Client: The target is a response regulator from Microvirga, or possibly one domain of it: MGLRQFPPKSLRQRVLVVEDELIIGAIAAEALMDAGYEVFTAASAEEAEILLRDVSVDVLFTDIDLGGEDGFELAQAALSLQPLLSVVFTSGRSRICHGLCESVGVSFLAKPYRLTELLETVERAVKATSTQ

The starting design is a 69-residue minibinder: PSKEELREKIGEKMFIKQQLGEYIIETKMEIAEEPEGSEENKKDIEKLGRLMHLYMLVLEYLRVAIAQQ

Predicted starting complex, target first:
Amino acid sequence: MGLRQFPPKSLRQRVLVVEDELIIGAIAAEALMDAGYEVFTAASAEEAEILLRDVSVDVLFTDIDLGGEDGFELAQAALSLQPLLSVVFTSGRSRICHGLCESVGVSFLAKPYRLTELLETVERAVKATSTQ
Amino acid sequence: PSKEELREKIGEKMFIKQQLGEYIIETKMEIAEEPEGSEENKKDIEKLGRLMHLYMLVLEYLRVAIAQQ
């Protein structure tokens, strides 16, 4: 018997939001849920990595600066665990590439951003994941 | 936190407050157009409660942070 094609476990695309400021993370999650995504939240890189070992996601949405933790390092760990995911970084700083700026499925969203810009960016990232 | 960090956080919360206010108004308008007791109506009423809670948290943050500036 060859490999079976499993039905999707969810018809919704899945987004992990990583944001150390809970209010900011919560409003992003509300907008994404309202748009039809299944949303998971983490307040730290450690929490995000634990989730990524247990839950498959289509998009990692993370701040580059996680209260002193490095969101680029988180993204590298996430891609090691789930190579097909797309990454959306948010930052108020100049982009500093750690080898990820030229990767397929990596996007940036500058702060401050409108919720419509968040949704448009995640939509593009989700499409990038599904065409891999 | 530094004085510059505090100003940045206040600015972020002011921006979020404005977006939450718009979101709350839109949600109230959606509720008004939905059949009472429908699945969409119940979901949107619950969403409104969560958005209003977040709005109150932003207001409290701003009240405290601005007073300490």

Where do the two meet?

Consultant: Two binder helices lie against a hydrophobic patch formed by the target's Ile23, Ile24, Ala26, Ile27, Ala31 and Leu115. Around it are the target's acidic Glu21, Glu30 and Asp34, and a loop running from Lys111 to Arg114. All the structures and outcomes here are computed rather than measured, so real binding may differ.

Client: What happens with leucine 51 to histidine, in the binder's second helix?

Consultant: That is expected to be a much weaker binder. Leu51 rests against the target's Glu30, and with histidine there the complex cannot be modelled reliably. A polar ring may fit poorly in the leucine's place, but there are no dependable contacts to confirm it.

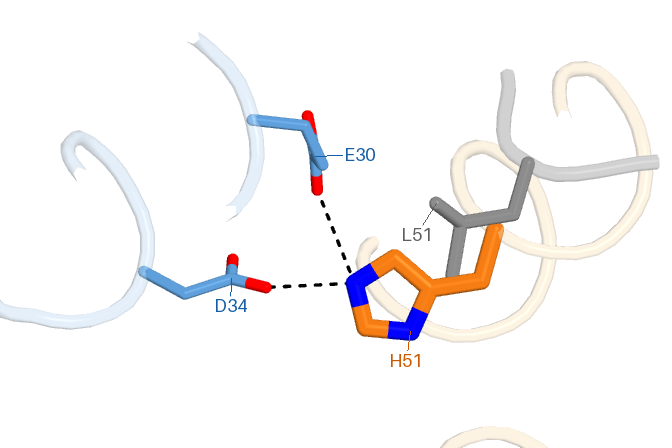
Leucine 51 to histidine near the target's Glu30 and Asp34, with the old side chain in gray, the new one in orange and target residues in blue. Here and below, any dashes link polar atoms that lie close in one sampled model; only those that persist from model to model count as bonds in the text.

Client: And lysine 9 to glutamine, leucine 20 to threonine and glutamate 22 to asparagine, all in the first helix?

Consultant: Together they are predicted to weaken binding sharply. The neutral amides give up the salt bridges from Lys9 to the target's Glu21 and from Glu22 to its Arg114. The shorter Thr20 only grazes the target's Ile27, which leucine covers. Any of these losses could contribute.

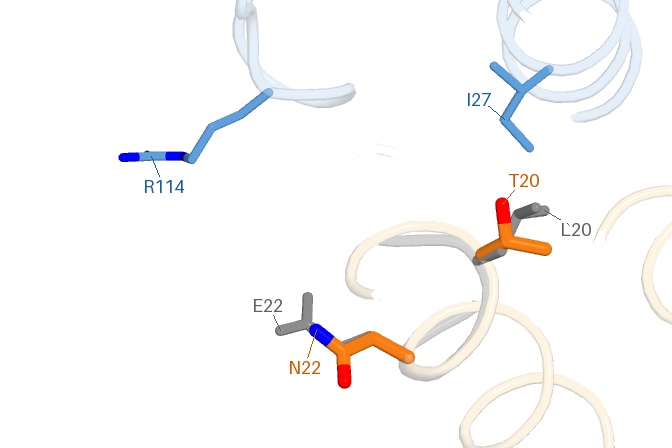
Leucine 20 to threonine and glutamate 22 to asparagine, with the target's Ile27 and Arg114.

Client: What about leucine 54 to glutamine, in the second helix?

Consultant: A far weaker binder is expected. Leu54 sits against the target's Ala26, whereas glutamine just brushes Ala26 and Ile27. That nonpolar surface probably offers an amide little in return for the water it sheds.

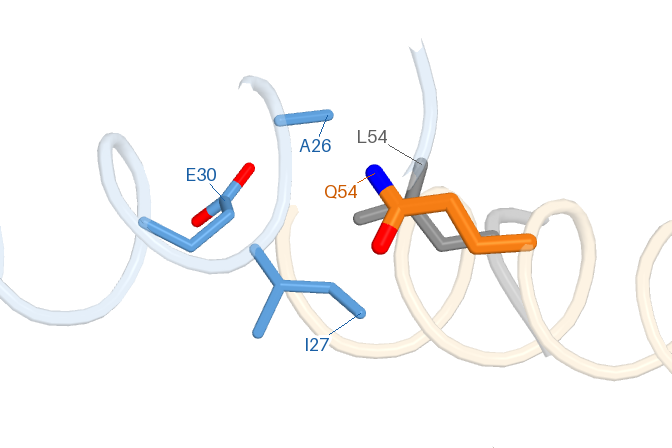
Leucine 54 to glutamine, with the target's Ala26, Ile27 and Glu30.

Client: How does glutamine 19 to aspartate, in the first helix, fare?

Consultant: It is predicted to strengthen binding, and becomes the baseline. Gln19 hydrogen bonds to the target's backbone at Tyr113 and Leu115. Aspartate keeps the Leu115 bond, nestles against that residue and forms a salt bridge with the target's Arg114. The added charge pairing likely outweighs the lost Tyr113 bond.

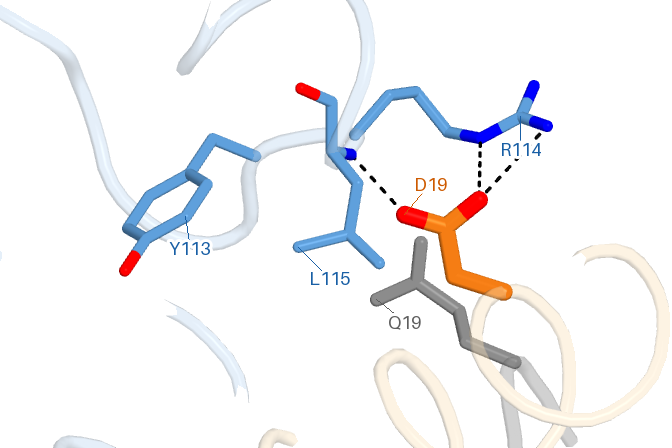
Glutamine 19 to aspartate, with the target's Tyr113, Arg114 and Leu115.

Client: One helical turn along, what about tyrosine 23 to tryptophan?

Consultant: This is expected to be a stronger binder, so Trp23 joins Asp19 in the baseline. Tyrosine touches the target's Ala31 and Leu115 and hydrogen bonds to its Asp34. Tryptophan loses that bond but spreads across Glu30, Ala31, Asp34 and Leu115. The broader ring seems to cover this surface better.

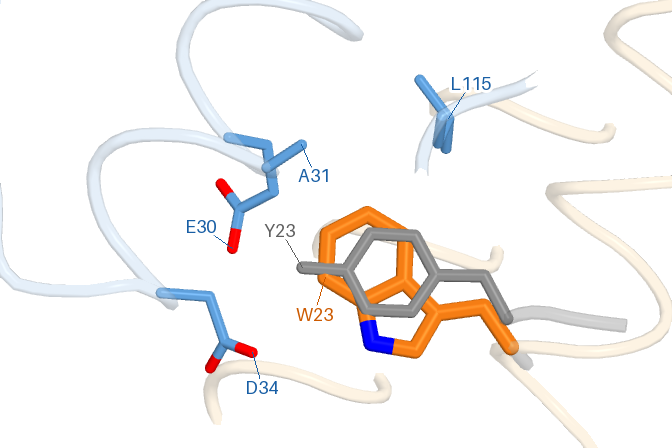
Tyrosine 23 to tryptophan, with the target's Glu30, Ala31, Asp34 and Leu115.

Client: And glutamate 12 to aspartate, earlier in that helix?

Consultant: Predicted binding is about the same, and the baseline keeps glutamate. The shorter side chain loses touch with the target's Lys111, while its negative charge remains close to the target's Glu21. That Lys111 contact appears to count for little here.

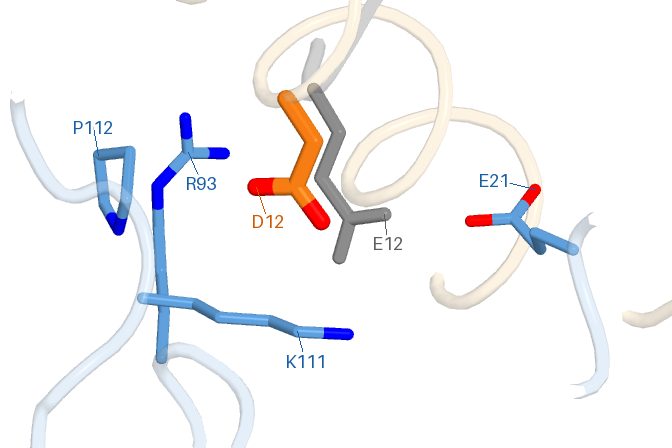
Glutamate 12 to aspartate, with the target's Glu21 and Lys111.

Client: Suppose we combine lysine 13 to asparagine, aspartate 19 to asparagine and, in the second helix, leucine 57 to phenylalanine?

Consultant: That is predicted to weaken binding greatly. Asn13 gives up lysine's salt bridge to the target's Glu21 and its contact with Ile24. Asn19 hydrogen bonds to the target's backbone at Tyr113 instead of Leu115, and cannot pair charges with Arg114. Phe57 meets the target's Ile23, as leucine does. The lost salt bridges are plausible causes, though the trial cannot separate the edits.

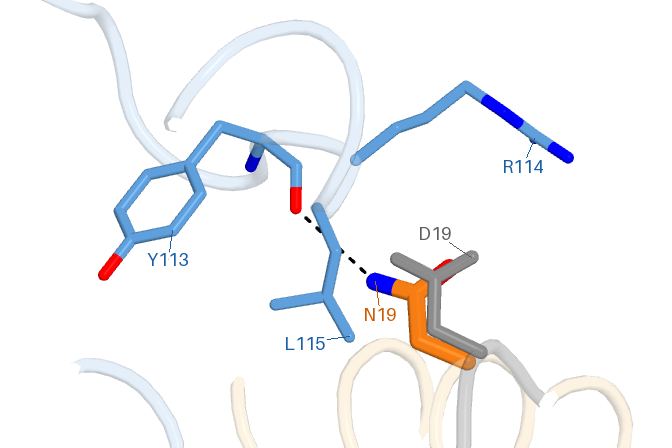
Aspartate 19 to asparagine, with the target's Tyr113, Arg114 and Leu115.

Client: What of phenylalanine 15 to arginine, aspartate 19 to serine and leucine 20 to phenylalanine, all in the first helix?

Consultant: Expect a much weaker binder. Like Phe15, arginine lies along the target's Pro112, Tyr113 and Arg114. It gains a salt bridge to the target's Glu117, but brings positive charge beside Arg114 just as Ser19 gives up the bridge to that residue. Phe20 touches the target's Ile27 and Leu115. The poorer charge match around Arg114 may be responsible.

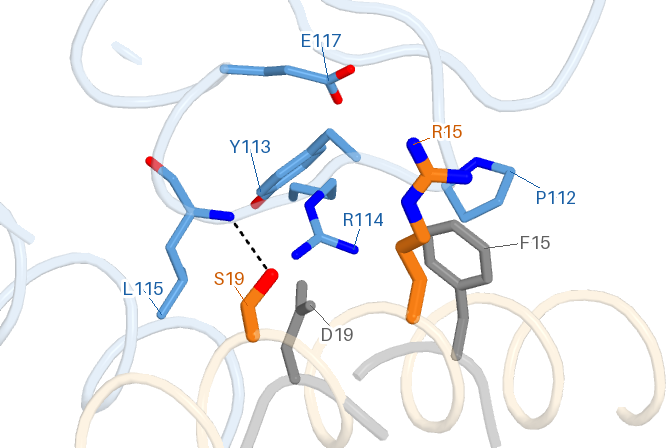
Phenylalanine 15 to arginine and aspartate 19 to serine, with the target's Pro112 through Leu115 and Glu117.

Client: In the second helix, what does lysine 47 to threonine do?

Consultant: It is predicted to weaken binding. Lys47 forms a salt bridge with the target's Asp34. Threonine, short and uncharged, merely skims the target's Glu30, which suggests that this acidic edge favors a long, positive partner.

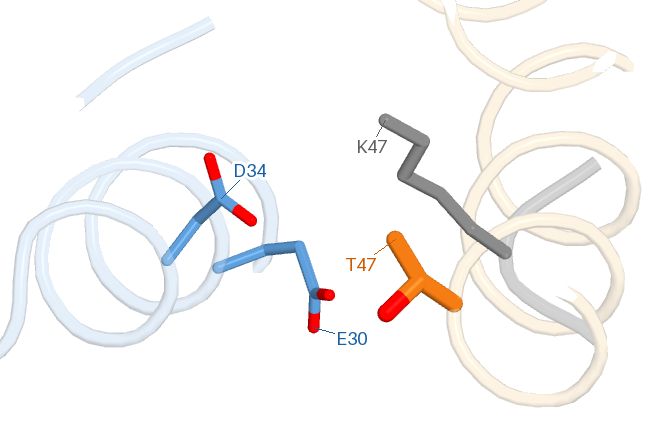
Lysine 47 to threonine, with the target's Glu30 and Asp34.

Client: And lysine 47 to tyrosine?

Consultant: That is expected to be a far weaker binder than the baseline. Tyrosine reaches the target's Asp34 but cannot replace the salt bridge, and the binder's Trp23 loses contact with the target's Glu30 and Asp34. Disturbing that neighbor may be why it costs more than threonine.

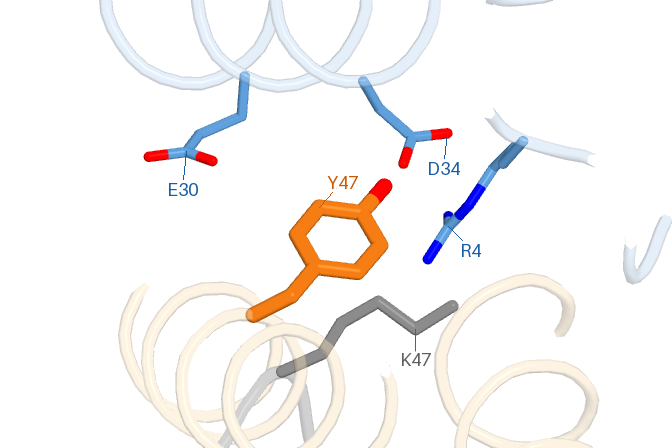
Lysine 47 to tyrosine, with the target's Arg4, Glu30 and Asp34.

Client: What about leucine 20 to phenylalanine by itself?

Consultant: Predicted binding is essentially unchanged, so leucine stays. Either side chain covers the target's Ile27. The binder's Trp23 gains a hydrogen bond to the target's Asp34, while Glu22 loses its bridge to the target's Arg114. This tolerance suggests that the earlier drop with Arg15 and Ser19 owes little to Phe20 alone.

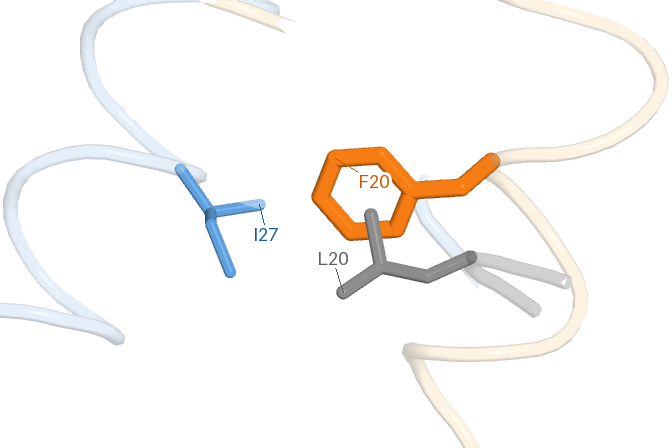
Leucine 20 to phenylalanine, with the target's Ile27.

Client: Then phenylalanine 15 to alanine, aspartate 19 to glycine and leucine 20 to tryptophan?

Consultant: The combination is expected to be a weaker binder. Of the target loop residues that phenylalanine touches, Ala15 keeps only Pro112. Gly19 loses the Arg114 salt bridge and the Leu115 backbone bond, and glycine also tends to destabilize helices. Trp20 reaches the target's Leu115 as well as Ile27, perhaps offsetting some of the loss.

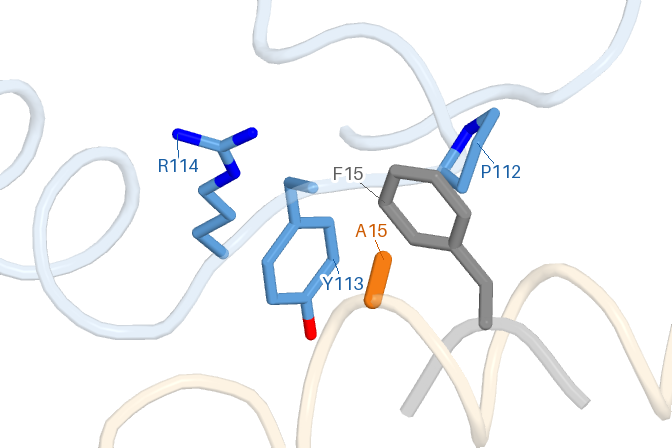
Phenylalanine 15 to alanine, with the target's Pro112, Tyr113 and Arg114.

Client: How about lysine 13 to tyrosine and glutamate 30 to alanine in the first helix, with histidine 53 to methionine in the second?

Consultant: No real change in binding is predicted, and the baseline stands. Tyr13 trades the salt bridge to the target's Glu21 for a hydrogen bond, and touches the target's Ile23 as well as Ile24, plausibly an even exchange. The binder's positions 30 and 53 make no lasting target contact before or after.

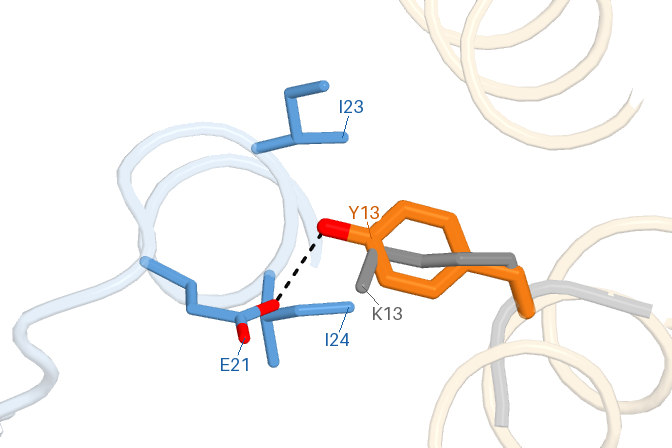
Lysine 13 to tyrosine, with the target's Glu21, Ile23 and Ile24.

Client: And lysine 13 to proline, phenylalanine 15 to glutamine and tryptophan 23 to aspartate?

Consultant: These are predicted to weaken binding severely. The binder sits differently, and the edited positions all lose their hold on the target. Proline can disrupt the first helix, glutamine replaces a ring lying on the target's loop, and Asp23 would face the target's acidic Glu30 and Asp34 in the old arrangement. Their separate effects are unknown.

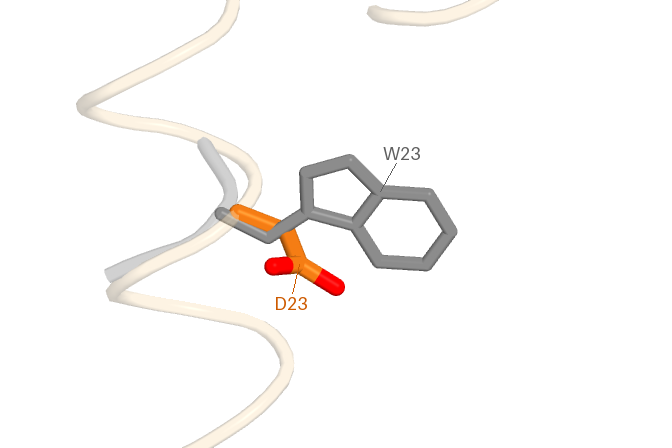
Tryptophan 23 to aspartate, with the old binder laid onto the new pose and no target residue near enough to draw.

Client: What happens with glutamate 12 to arginine, lysine 13 to arginine and leucine 54 to threonine?

Consultant: A much weaker binder is expected. Both arginines form salt bridges with the target's Glu21, but Arg12 also sits near the target's positive Lys111. Contact with the target's Ile24 passes from position 13 to 12, and Thr54 keeps the target's Ile27 but loses Ala26. A polar residue at 54 may again be costly, though this trial does not isolate it.

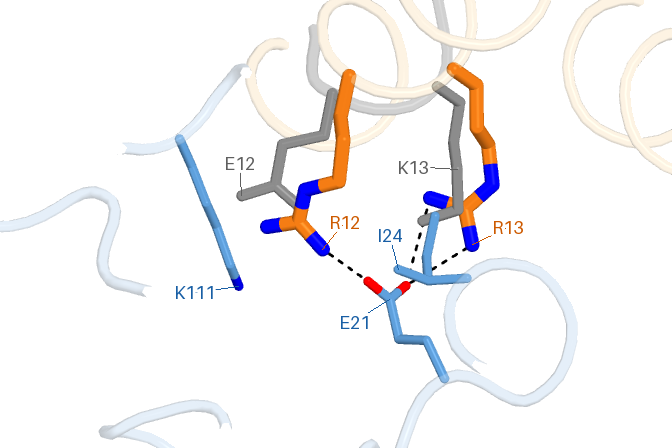
Glutamate 12 to arginine and lysine 13 to arginine, with the target's Glu21, Ile24 and Lys111.

Client: And glutamate 8 to arginine, lysine 13 to tyrosine and phenylalanine 15 to valine, all in the first helix?

Consultant: This set is predicted to strengthen binding, and all of it enters the baseline. Arg8 lightly touches the target's Gly92, where glutamate has no steady partner. Tyr13 again hydrogen bonds to the target's Glu21 and lies over Ile23 and Ile24, while Val15 retains only the target's Pro112. The binder's Glu12 is also no longer close to the target's Glu21, which may ease repulsion. No single edit can take the credit, especially as Tyr13 also appears in a trial with no gain.

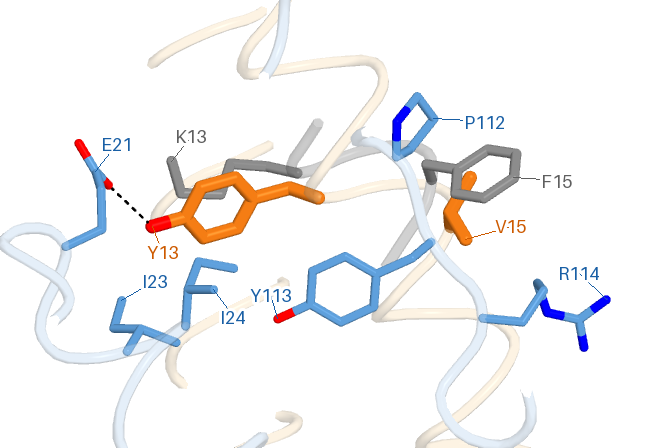
Lysine 13 to tyrosine and phenylalanine 15 to valine, with the target's Glu21, Ile23, Ile24 and Pro112 through Arg114.

Client: What about aspartate 19 to glutamate, glutamate 30 to aspartate and, in the second helix, arginine 50 to methionine?

Consultant: That is expected to be a weaker binder. Glu19 preserves aspartate's contacts with the target's Arg114 and Leu115, and the binder's position 30 loses only faint contact with the target's Met1 and Arg4. Met50 gives up arginine's salt bridge to the target's Glu30, the likeliest cause, although the edits come together.

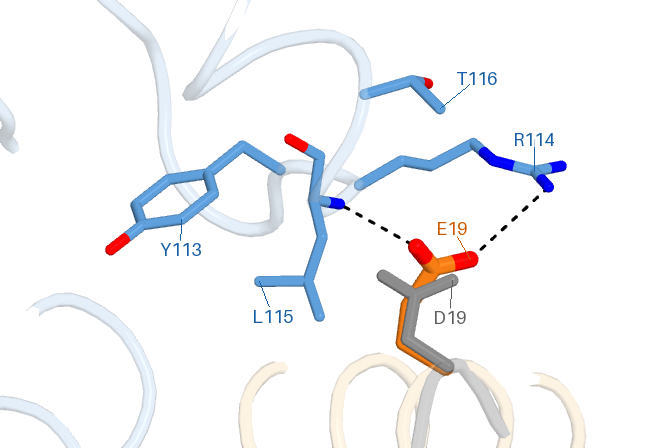
Aspartate 19 to glutamate, with the target's Arg114 and Leu115.

Client: And tyrosine 13 to phenylalanine?

Consultant: Binding is predicted to stay about level, so tyrosine remains. Phenylalanine cannot hydrogen bond to the target's Glu21, but still lies against it, Ile23 and Ile24. The hydroxyl therefore seems dispensable.

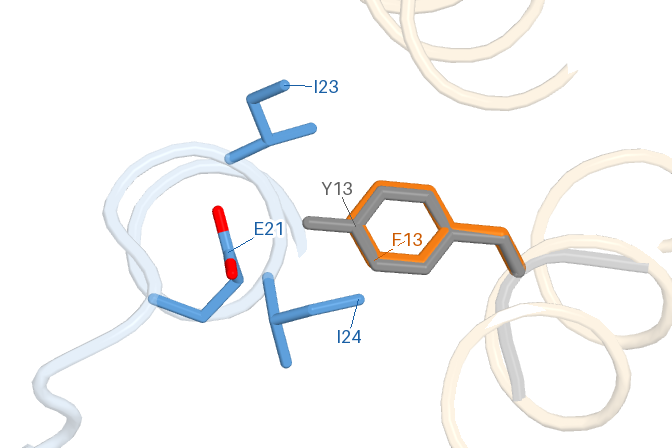
Tyrosine 13 to phenylalanine, with the target's Glu21, Ile23 and Ile24.

Client: Which design comes out best overall?

Consultant: The one carrying Arg8, Tyr13, Val15, Asp19 and Trp23. It is expected to be a much stronger binder than the starting design, and its interface is modelled with confidence.

Its sequence is: PSKEELRRKIGEYMVIKQDLGEWIIETKMEIAEEPEGSEENKKDIEKLGRLMHLYMLVLEYLRVAIAQQ

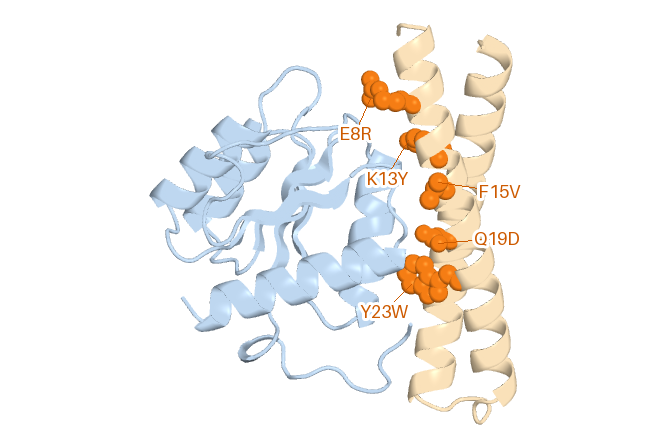
The whole final complex, with the target in pale blue, the binder in pale orange and the side chains that differ from the start as orange spheres.

Client: So what does this target want from a binder?

Consultant: The predictions favor a hydrophobic center with matched charges around it. The binder's Ile16, Leu20, Leu54 and Leu57 cover the target's Ile23, Ile27 and Leu115, with Leu51 alongside against Glu30. Position 20 also accepts phenylalanine. Tryptophan suits position 23, spanning the target's Glu30 to Asp34 and Leu115. Either tyrosine or phenylalanine serves at 13, over the target's Ile23 and Ile24, and valine can suffice at 15.

At the rim, the predictions favor aspartate at 19, pairing with the target's Arg114 and bonding to the Leu115 backbone, and lysine at 47, facing the target's Asp34. With less direct evidence, they support keeping Arg50, Lys9 and Glu22 opposite the target's Glu30, Glu21 and Arg114 respectively.

They argue against polar replacements at 51 and 54 and against losing the charge at 47. More tentatively, since the evidence comes from combined edits, avoid a neutral residue at 19, positive charge beside the target's Arg114, an acid at 23, and proline or glycine within the first helix.